# Side-chain swaps in a minibinder against a Maritalea DUF1203 protein

The target is a DUF1203 domain-containing protein from Maritalea.

Target sequence: MAIKFTPIPTTTAESWRNGGTDAHGQKPERRISDGRAPCRHCLKNVPEGDAVLLGAYKPFDAAGAFTETGPIFICEKPCKRFQGGTNEVPPVIAQRDQFLIRGYSADEKIDYRTGQIAKVSDLVSQAEKIFALEDVSFIHVRSAAYSCFTTRIDRAR

Starting binder sequence: GVKLKDYEKYFKGLSALDIKLIKKMVYIIQLIENAVKELRAEKSKKEKKRLRNRISSLLGDFDDVAMRVRSKEAKKVVKKLEKEVKKALQ

Predicted structure:
């Protein structure tokens, strides 16, 4: 089973850069990166000294008991959406030790068989194991300590 | 170019989610169409590269939304929209 990392939509990133509001109806907050602010569109750290936009993001299409909204950064400057190959781990993930991962059904409910803190060295293999469960539609990668959304994992095929 | 009104006839019987996803795809195609026009008119190598990166990013958006459409009926609409993407890139 092959996987891919799926960043946030370009349309969301462009909306925030062009005066749009975030998932809570607020204008994104502009900050200056210290070099460690992970952009959820290109999946790289925003370079030190460059502007970053902070806003609330809902990585779900529907509303329900399992949907969550929380903070993400994106580059203020237009950036190219991460387009990694099969099983290619993006830089913002590769540079860390571990992440929370959990699988979701197609109707966006958590699959409670799947939640775990995974070492980055095992992330691809653990995602493949989770996708062996037929009911799992997608996986979230979230920060281990605070559950902030980082990216989505989908089946590559 | 592609217009949402031309696809509204297909919404009958579709879920609210599938309709939302189809609307997103139409909007993404419109953005791609405009970006291609802009690319064709642009003379700067630097700006052409930025526009190609943007088009590539928008194609990724489209593919990800298309993959999430659920019903067989809605997937038929997705196939029509995929043809529009190819047309927009020509």
């Amino acid at each position: 089973m092959a996987i891919k990392f799926t960043p946030i939509p370009t349309t969301t990133a462009e909306s925030w850069r062009n005066g749009g509001t975030d998932a809570h109806g607020q204008k994104p907050e502009r900050r200056i990166s210290d070099g460690r602010a992970p952009c959820r569109h290109c999946l790289k750290n925003v370079p030190e000294g460059d502007a970053v936009l902070l806003g609330a993001y809902k990585p779900f299409d529907a509303a329900g008991a399992f949907t969550e909204t929380g903070p993400i950064f994106i580059c203020e400057k237009p950036c190219k959406r991460f387009q990694g190959g099969t099983n290619e781990v993006p830089p913002v993930i590769a540079q860390r030790d571990q992440f929370l991962i959990r699988g979701y059904s197609a109707d966006e409910k958590i699959d409670y068989r799947t939640g775990q803190i995974a070492k980055v060295s095992d992330l691809v293999s653990q995602a493949e194991k989770i996708f062996a469960l037929e009911d799992v539609s997608f996986i979230h990668v979230r920060s281990a300590a605070y559950s902030c959304f980082t990216t989505r994992i989908d089946r590559a095929r | 170019g592609v217009k949402l009104k031309d696809y509204e006839k297909y919404f009958k019987g579709l879920s609210a989610l599938d309709i939302k996803l189809i609307k997103k795809m139409v909007y993404i195609i419109q953005l791609i169409e405009n970006a291609v026009k802009e690319l064709r008119a642009e003379k700067s190598k630097k700006e052409k590269k930025r526009l190609r990166n943007r088009i590539s990013s928008l194609l990724g958006d489209f593919d990800d939304v298309a993959m999430r459409v659920r019903s067989k009926e809605a997937k038929k609409v997705v196939k029509k929209l995929e043809k529009e993407v190819k047309k927009a890139l020509q």

All structures and outcomes here are computed, and none rests on a binding measurement.

## Trial 1: D61F

If tested, the binder swap D61F should come out far behind the starting design. The binder's Asp61, in helix 3, packs against target Pro9 and Thr10, hydrogen-bonds to the backbone of Thr10 and Thr11 and to the Thr10 side chain, and forms a salt bridge with Arg81. Phenylalanine can supply none of these polar bonds, which probably explains why the variant cannot be placed reliably on the target.

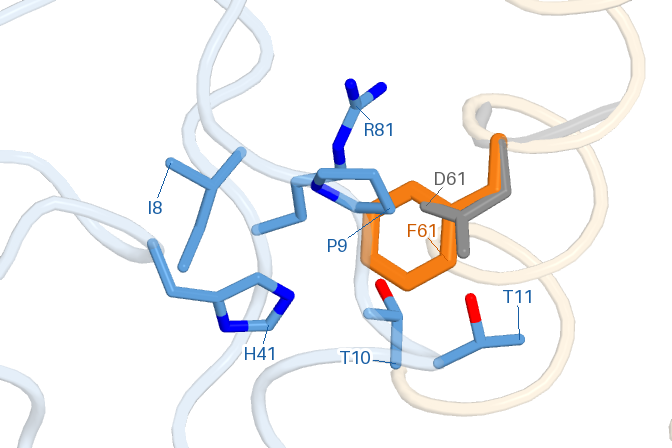
D61F laid onto the earlier pose near target Pro9, Thr10, Thr11 and Arg81, with the old side chain gray, the new one orange and target residues blue. Throughout, dashed lines are the polar contacts of just the one model drawn; the text goes by what most predictions agree on, which may be fewer bonds.

## Trial 2: K20R

The K20R variant's predicted grip is about as tight as before. Binder Lys20, in helix 2, hydrogen-bonds to the backbone of the target's own Asp61, a loop residue. Arginine keeps the charge but only grazes that residue, suggesting that the bond contributes little. Lysine stays.

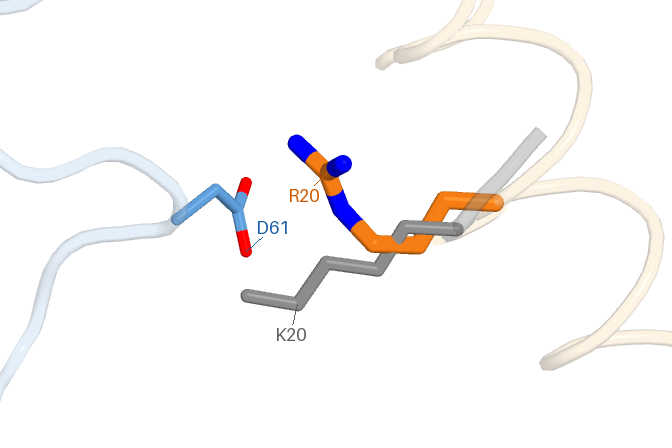
K20R beside target Asp61.

## Trial 3: S57M

For binding, S57M is predicted to be very harmful. Binder Ser57, in helix 3, rests against target Thr10, bonds to it through its own backbone, and hydrogen-bonds to the backbone of Arg81. With methionine, no dependable binding arrangement emerges. The long side chain may not fit where the helix runs so close to the target.

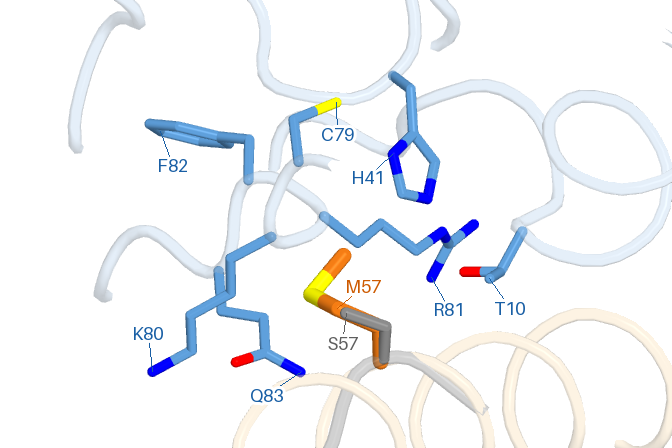
S57M laid onto the earlier pose, among target residues including Thr10, Lys80, Arg81 and Gln83.

## Trial 4: D63N

The D63N variant is a keeper, with better predicted binding, and becomes the best design so far. Neither aspartate nor asparagine at this helix 3 position touches the target consistently. The swap removes a negative charge, but the contacts do not explain the gain.

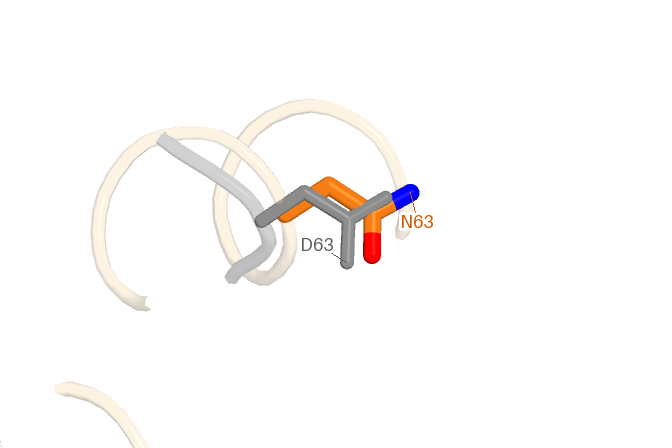
D63N, with no target residue close enough to be drawn.

## Trial 5: D64N

With D64N, binding is expected to decrease relative to the best design so far. Binder Asp64 forms salt bridges with target Lys4 and Arg81 and packs against Thr6. Asparagine retains the packing and hydrogen-bonds to Arg81, but the salt bridges go, as does the contact of binder Met67 with target Arg157. This basic patch appears to prefer a charged partner, and aspartate stays.

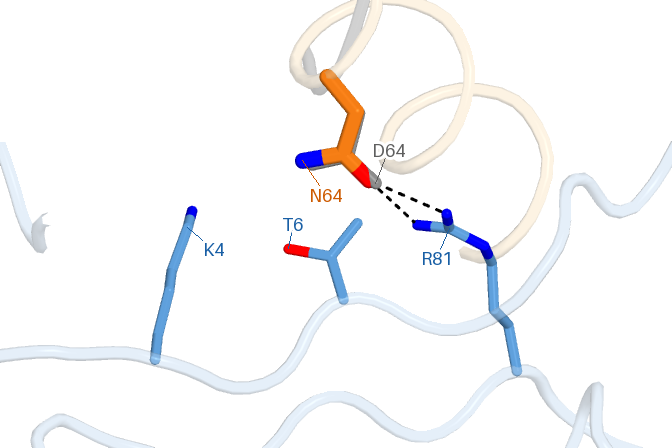
D64N with target Lys4, Thr6 and Arg81.

## Trial 6: S57D

Introducing S57D is predicted to lower binding, and it is not kept. The aspartate still touches target Thr10 and bonds to the Arg81 backbone, and it adds a salt bridge to Lys80, a hydrogen bond to Gln83 and packing against Arg81. However, the backbone bonds from binder Ser56 to Gln83, position 57 to Thr10 and Gly60 to Arg81 disappear, along with the packing of binder Leu58 on Thr10. The new contacts seem to cost the helix its close fit.

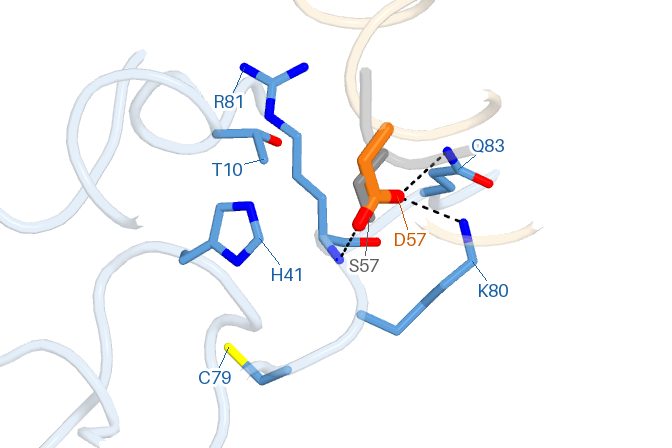
S57D with target Thr10, Lys80, Arg81 and Gln83.

## Trial 7: R54Y, G60M, M67D and R68H

Tested together, R54Y, G60M, M67D and R68H should fall far behind the best design so far. Before these helix 3 swaps, binder Arg54 pairs with target Glu14, the Gly60 backbone bonds to Arg81, Met67 lies against Lys4 and Arg157, and Arg68 pairs with target Asp61. The variant has no trustworthy placement. Lost charge pairs and added bulk at position 60 are plausible causes, but cannot be separated.

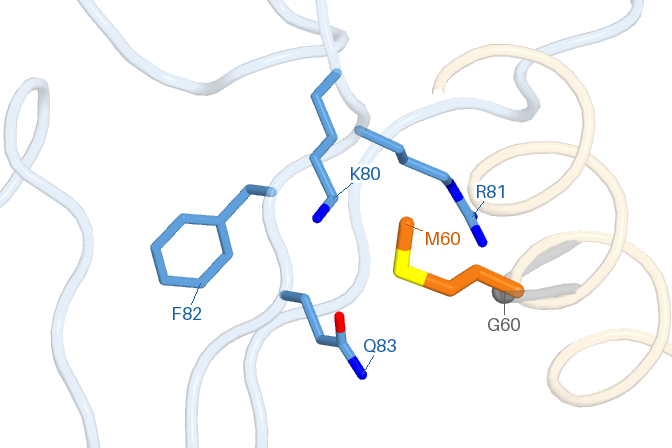
G60M near target Lys80, Arg81, Phe82 and Gln83.

## Trial 8: S56L, G60Y, D64Q and M67Y

The variant with S56L, G60Y, D64Q and M67Y has a much looser predicted grip and is set aside. The binder shifts on the target. Leu56 loses the serine's bonds to target Gln83, Tyr60 bonds to Thr6 and Asp154 instead of Arg81, Gln64 trades salt bridges for packing on Asp154, and Tyr67 lies against Arg157.

Binder Leu17 and Arg68 find new partners along target Ala106 to Glu108, while packing on target Asp61, Lys80 and Glu14 is lost. The new contacts apparently fail to compensate, though no single swap can be blamed.

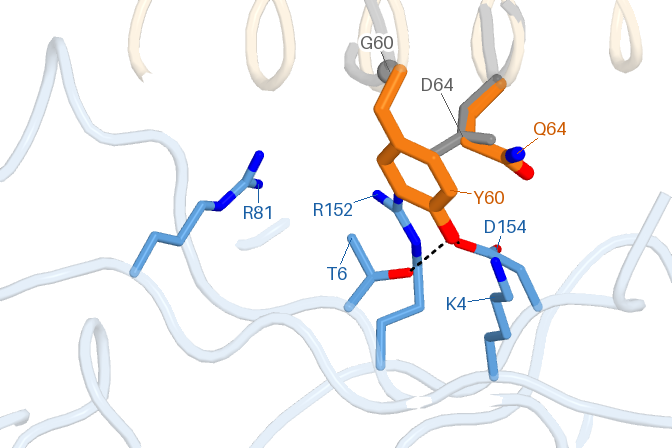
G60Y and D64Q with target Lys4, Thr6, Arg81, Arg152 and Asp154, the old binder laid onto the new pose.

## Trial 9: L21Y

L21Y is predicted to benefit binding and joins D63N in the best design so far. Binder Leu21, in helix 2, scarcely reaches target Asp61, whereas tyrosine packs against it and forms a hydrogen bond. A longer side chain tipped with a hydroxyl probably suits this acidic loop residue, and the gain comes even though binder Met67 loses its packing on target Arg157.

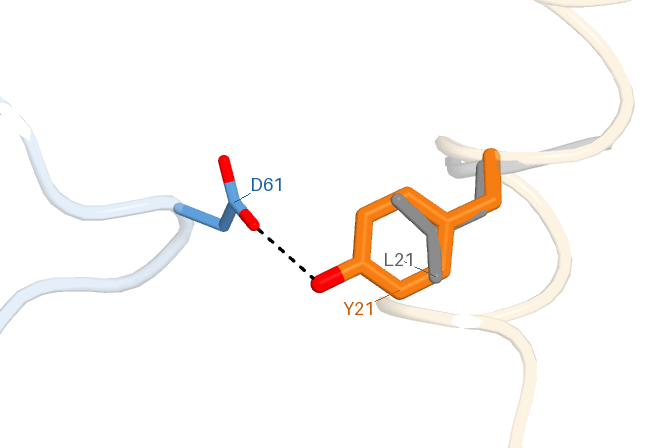
L21Y beside target Asp61.

## Trial 10: A16S, V36A, N53D and S57D

The variant with A16S, V36A, N53D and S57D brings no predicted gain or loss and is not kept. Binder positions 16 and 36 have no lasting target contact before or after. Asp53 packs against target Lys80 as asparagine did, Asp57 again pairs with Lys80 and bonds to Gln83, and binder Asp61 gains a bond to Thr11. The accompanying swaps or the presence of Tyr21 may offset the cost that S57D showed alone.

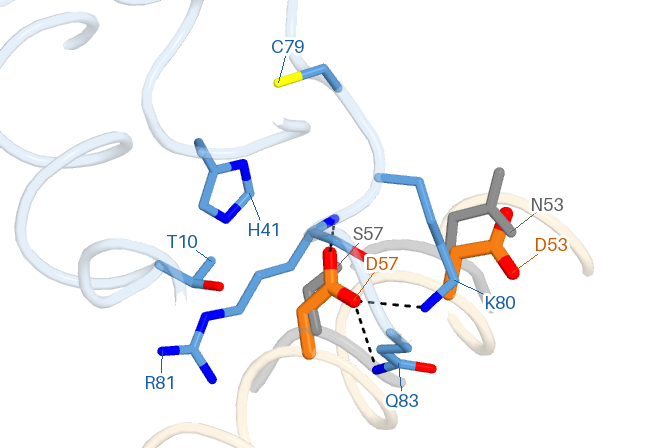
S57D and N53D with target Thr10, Lys80, Arg81 and Gln83.

## Trial 11: N53F, D61S, D64Q and R70G

With N53F, D61S, D64Q and R70G, binding is expected to drop sharply, and the binder's position becomes uncertain. Binder Asn53 previously lay against target Lys80, and Arg70, in a loop, only brushed Ala106 and Asp107. Replacing binder Asp61 and Asp64 removes the acidic partners of target Arg81. That is a likely cause, although this trial does not isolate it.

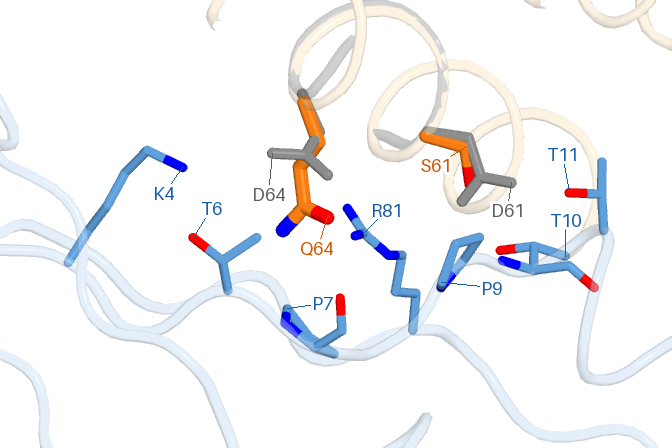
D61S and D64Q laid onto the earlier pose, near target Lys4, Thr6, Pro9, Thr10, Thr11 and Arg81.

## Trial 12: E47K

Introducing E47K should leave binding essentially intact. Neither side chain at this helix 3 position engages the target steadily, which may be why the charge reversal is tolerated. Binder Met67 regains its contact with target Arg157 without evident benefit, and Glu47 stays.

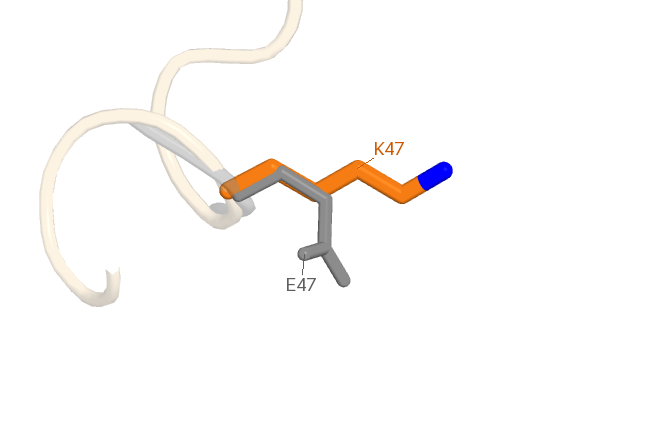
E47K, with no target residue near enough to be drawn.

## Trial 13: V36A, N53D, S57G and M67G

If tested, the combination of V36A, N53D, S57G and M67G should come out ahead, and it becomes the best design so far. Binder Ala36 makes no steady contact, Asp53 still packs against target Lys80, and Gly67 gives up only a marginal contact with Arg155. Gly57 keeps the backbone bond to Thr10 but loses the serine's other contacts, while binder Asp61 switches a side-chain bond from Thr10 to Thr11.

Glycine at 57 may let the helix settle more comfortably. V36A and N53D also appeared in the neutral tenth trial, but no variant isolates the source of the gain.

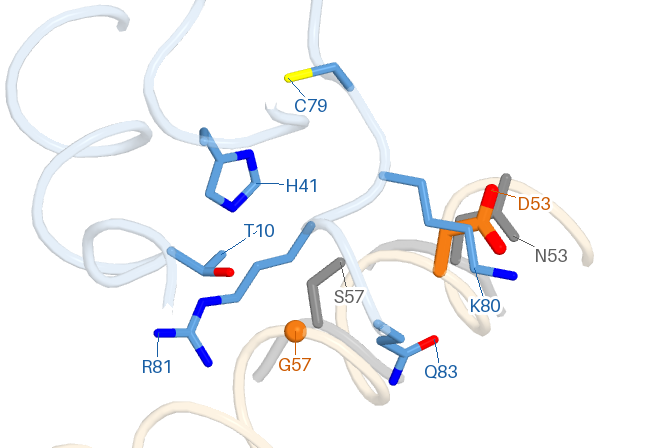
S57G and N53D with target Thr10, Lys80, Arg81 and Gln83.

## Trial 14: R68K

The R68K variant's predicted grip is neither tighter nor looser, so arginine stays. Both binder side chains form a salt bridge with target Asp61 and sit near the like charge of target Arg152, suggesting that either basic residue serves. Binder Leu17 stops packing on target Asp61 at no apparent cost.

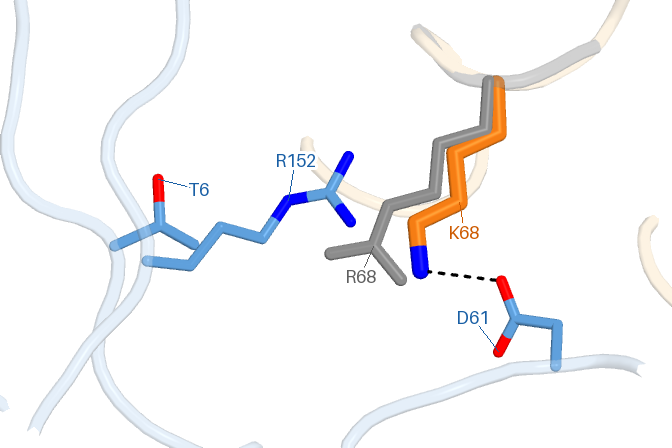
R68K with target Thr6, Asp61 and Arg152.

## Trial 15: Y21H, L31G, D61I and R68W

Together, Y21H, L31G, D61I and R68W are predicted to be very harmful, and no convincing complex forms. The swaps replace binder Tyr21 and Arg68, which engage target Asp61, and Leu31, which skims Thr11. Isoleucine also cannot reproduce the polar bonds of binder Asp61 to target Thr10, Thr11 and Arg81. The result agrees with D61F, though any of the swaps may contribute.

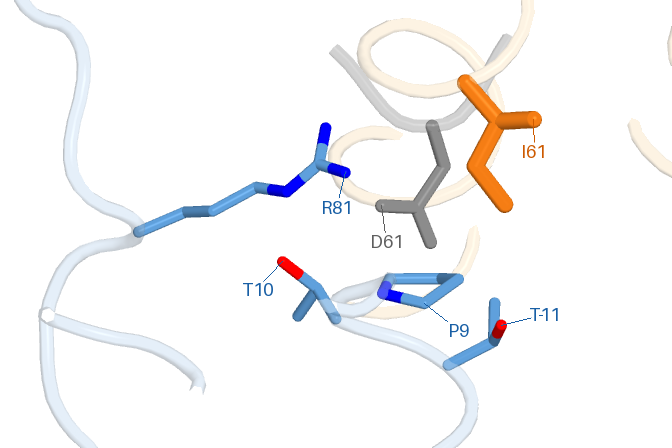
D61I with target Pro9, Thr10, Thr11 and Arg81.

## Trial 16: R54K

The R54K variant offers no predicted gain or loss and is not adopted. Lysine preserves the packing and salt bridge with target Glu14. Binder Leu31 and Leu58 gain packing on target Thr11, and Arg50 on Pro78, while the backbone bonds from Gly57 to Thr10 and Gly60 to Arg81 lapse. These changes may roughly cancel.

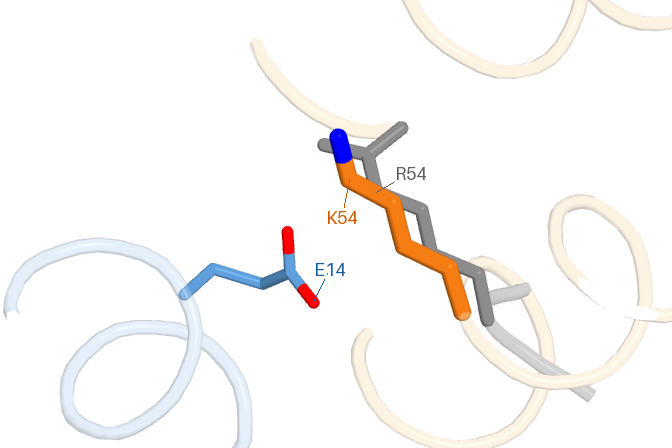
R54K beside target Glu14.

## The resulting design

The best design overall comes from trial 13 and carries L21Y, V36A, N53D, S57G, D63N and M67G. Its interface is modelled with confidence, and it is predicted to bind far better than the starting design.

Final binder sequence: GVKLKDYEKYFKGLSALDIKYIKKMVYIIQLIENAAKELRAEKSKKEKKRLRDRISGLLGDFNDVAGRVRSKEAKKVVKKLEKEVKKALQ

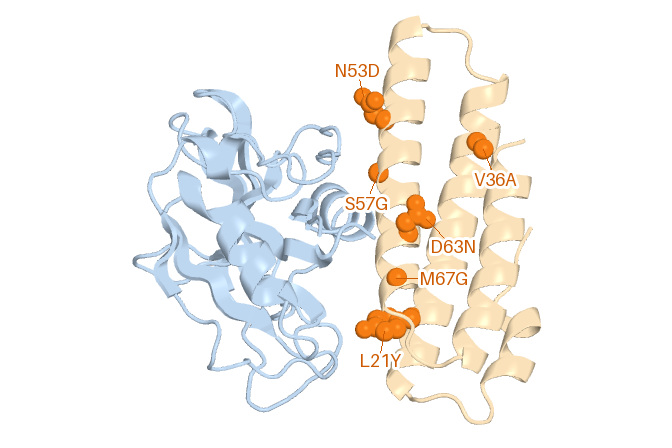
The whole final complex, with the target pale blue, the binder pale orange and the side chains that differ from the start as orange spheres.

## What the predictions favor

The predictions favor an interface built on binder helix 3, with aspartate at 61 bonding to the target's Thr10 and Thr11 backbone and pairing with Arg81. Aspartate is also preferred at 64, facing target Lys4 and Arg81. Small residues suit 57 and 60, where the binder backbone meets the target, with Ser56 bonding to target Gln83, Leu58 resting on Thr10 and Asp53 on Lys80.

Toward the target's acidic residues, the predictions favor tyrosine at binder 21 and a positive charge at 68 for target Asp61, and a positive charge at 54 for Glu14. Arginine and lysine perform alike at 20, 54 and 68. Asparagine is preferred to aspartate at 63, for reasons the contacts do not reveal.

The changes to avoid are replacing binder Asp61, neutralizing Asp64 and placing a bulky side chain at 57. Bulk at 60 is also suspect, although it appears only alongside other swaps. Extra contacts offer no assurance of better predicted binding when they disturb the close fit of helix 3.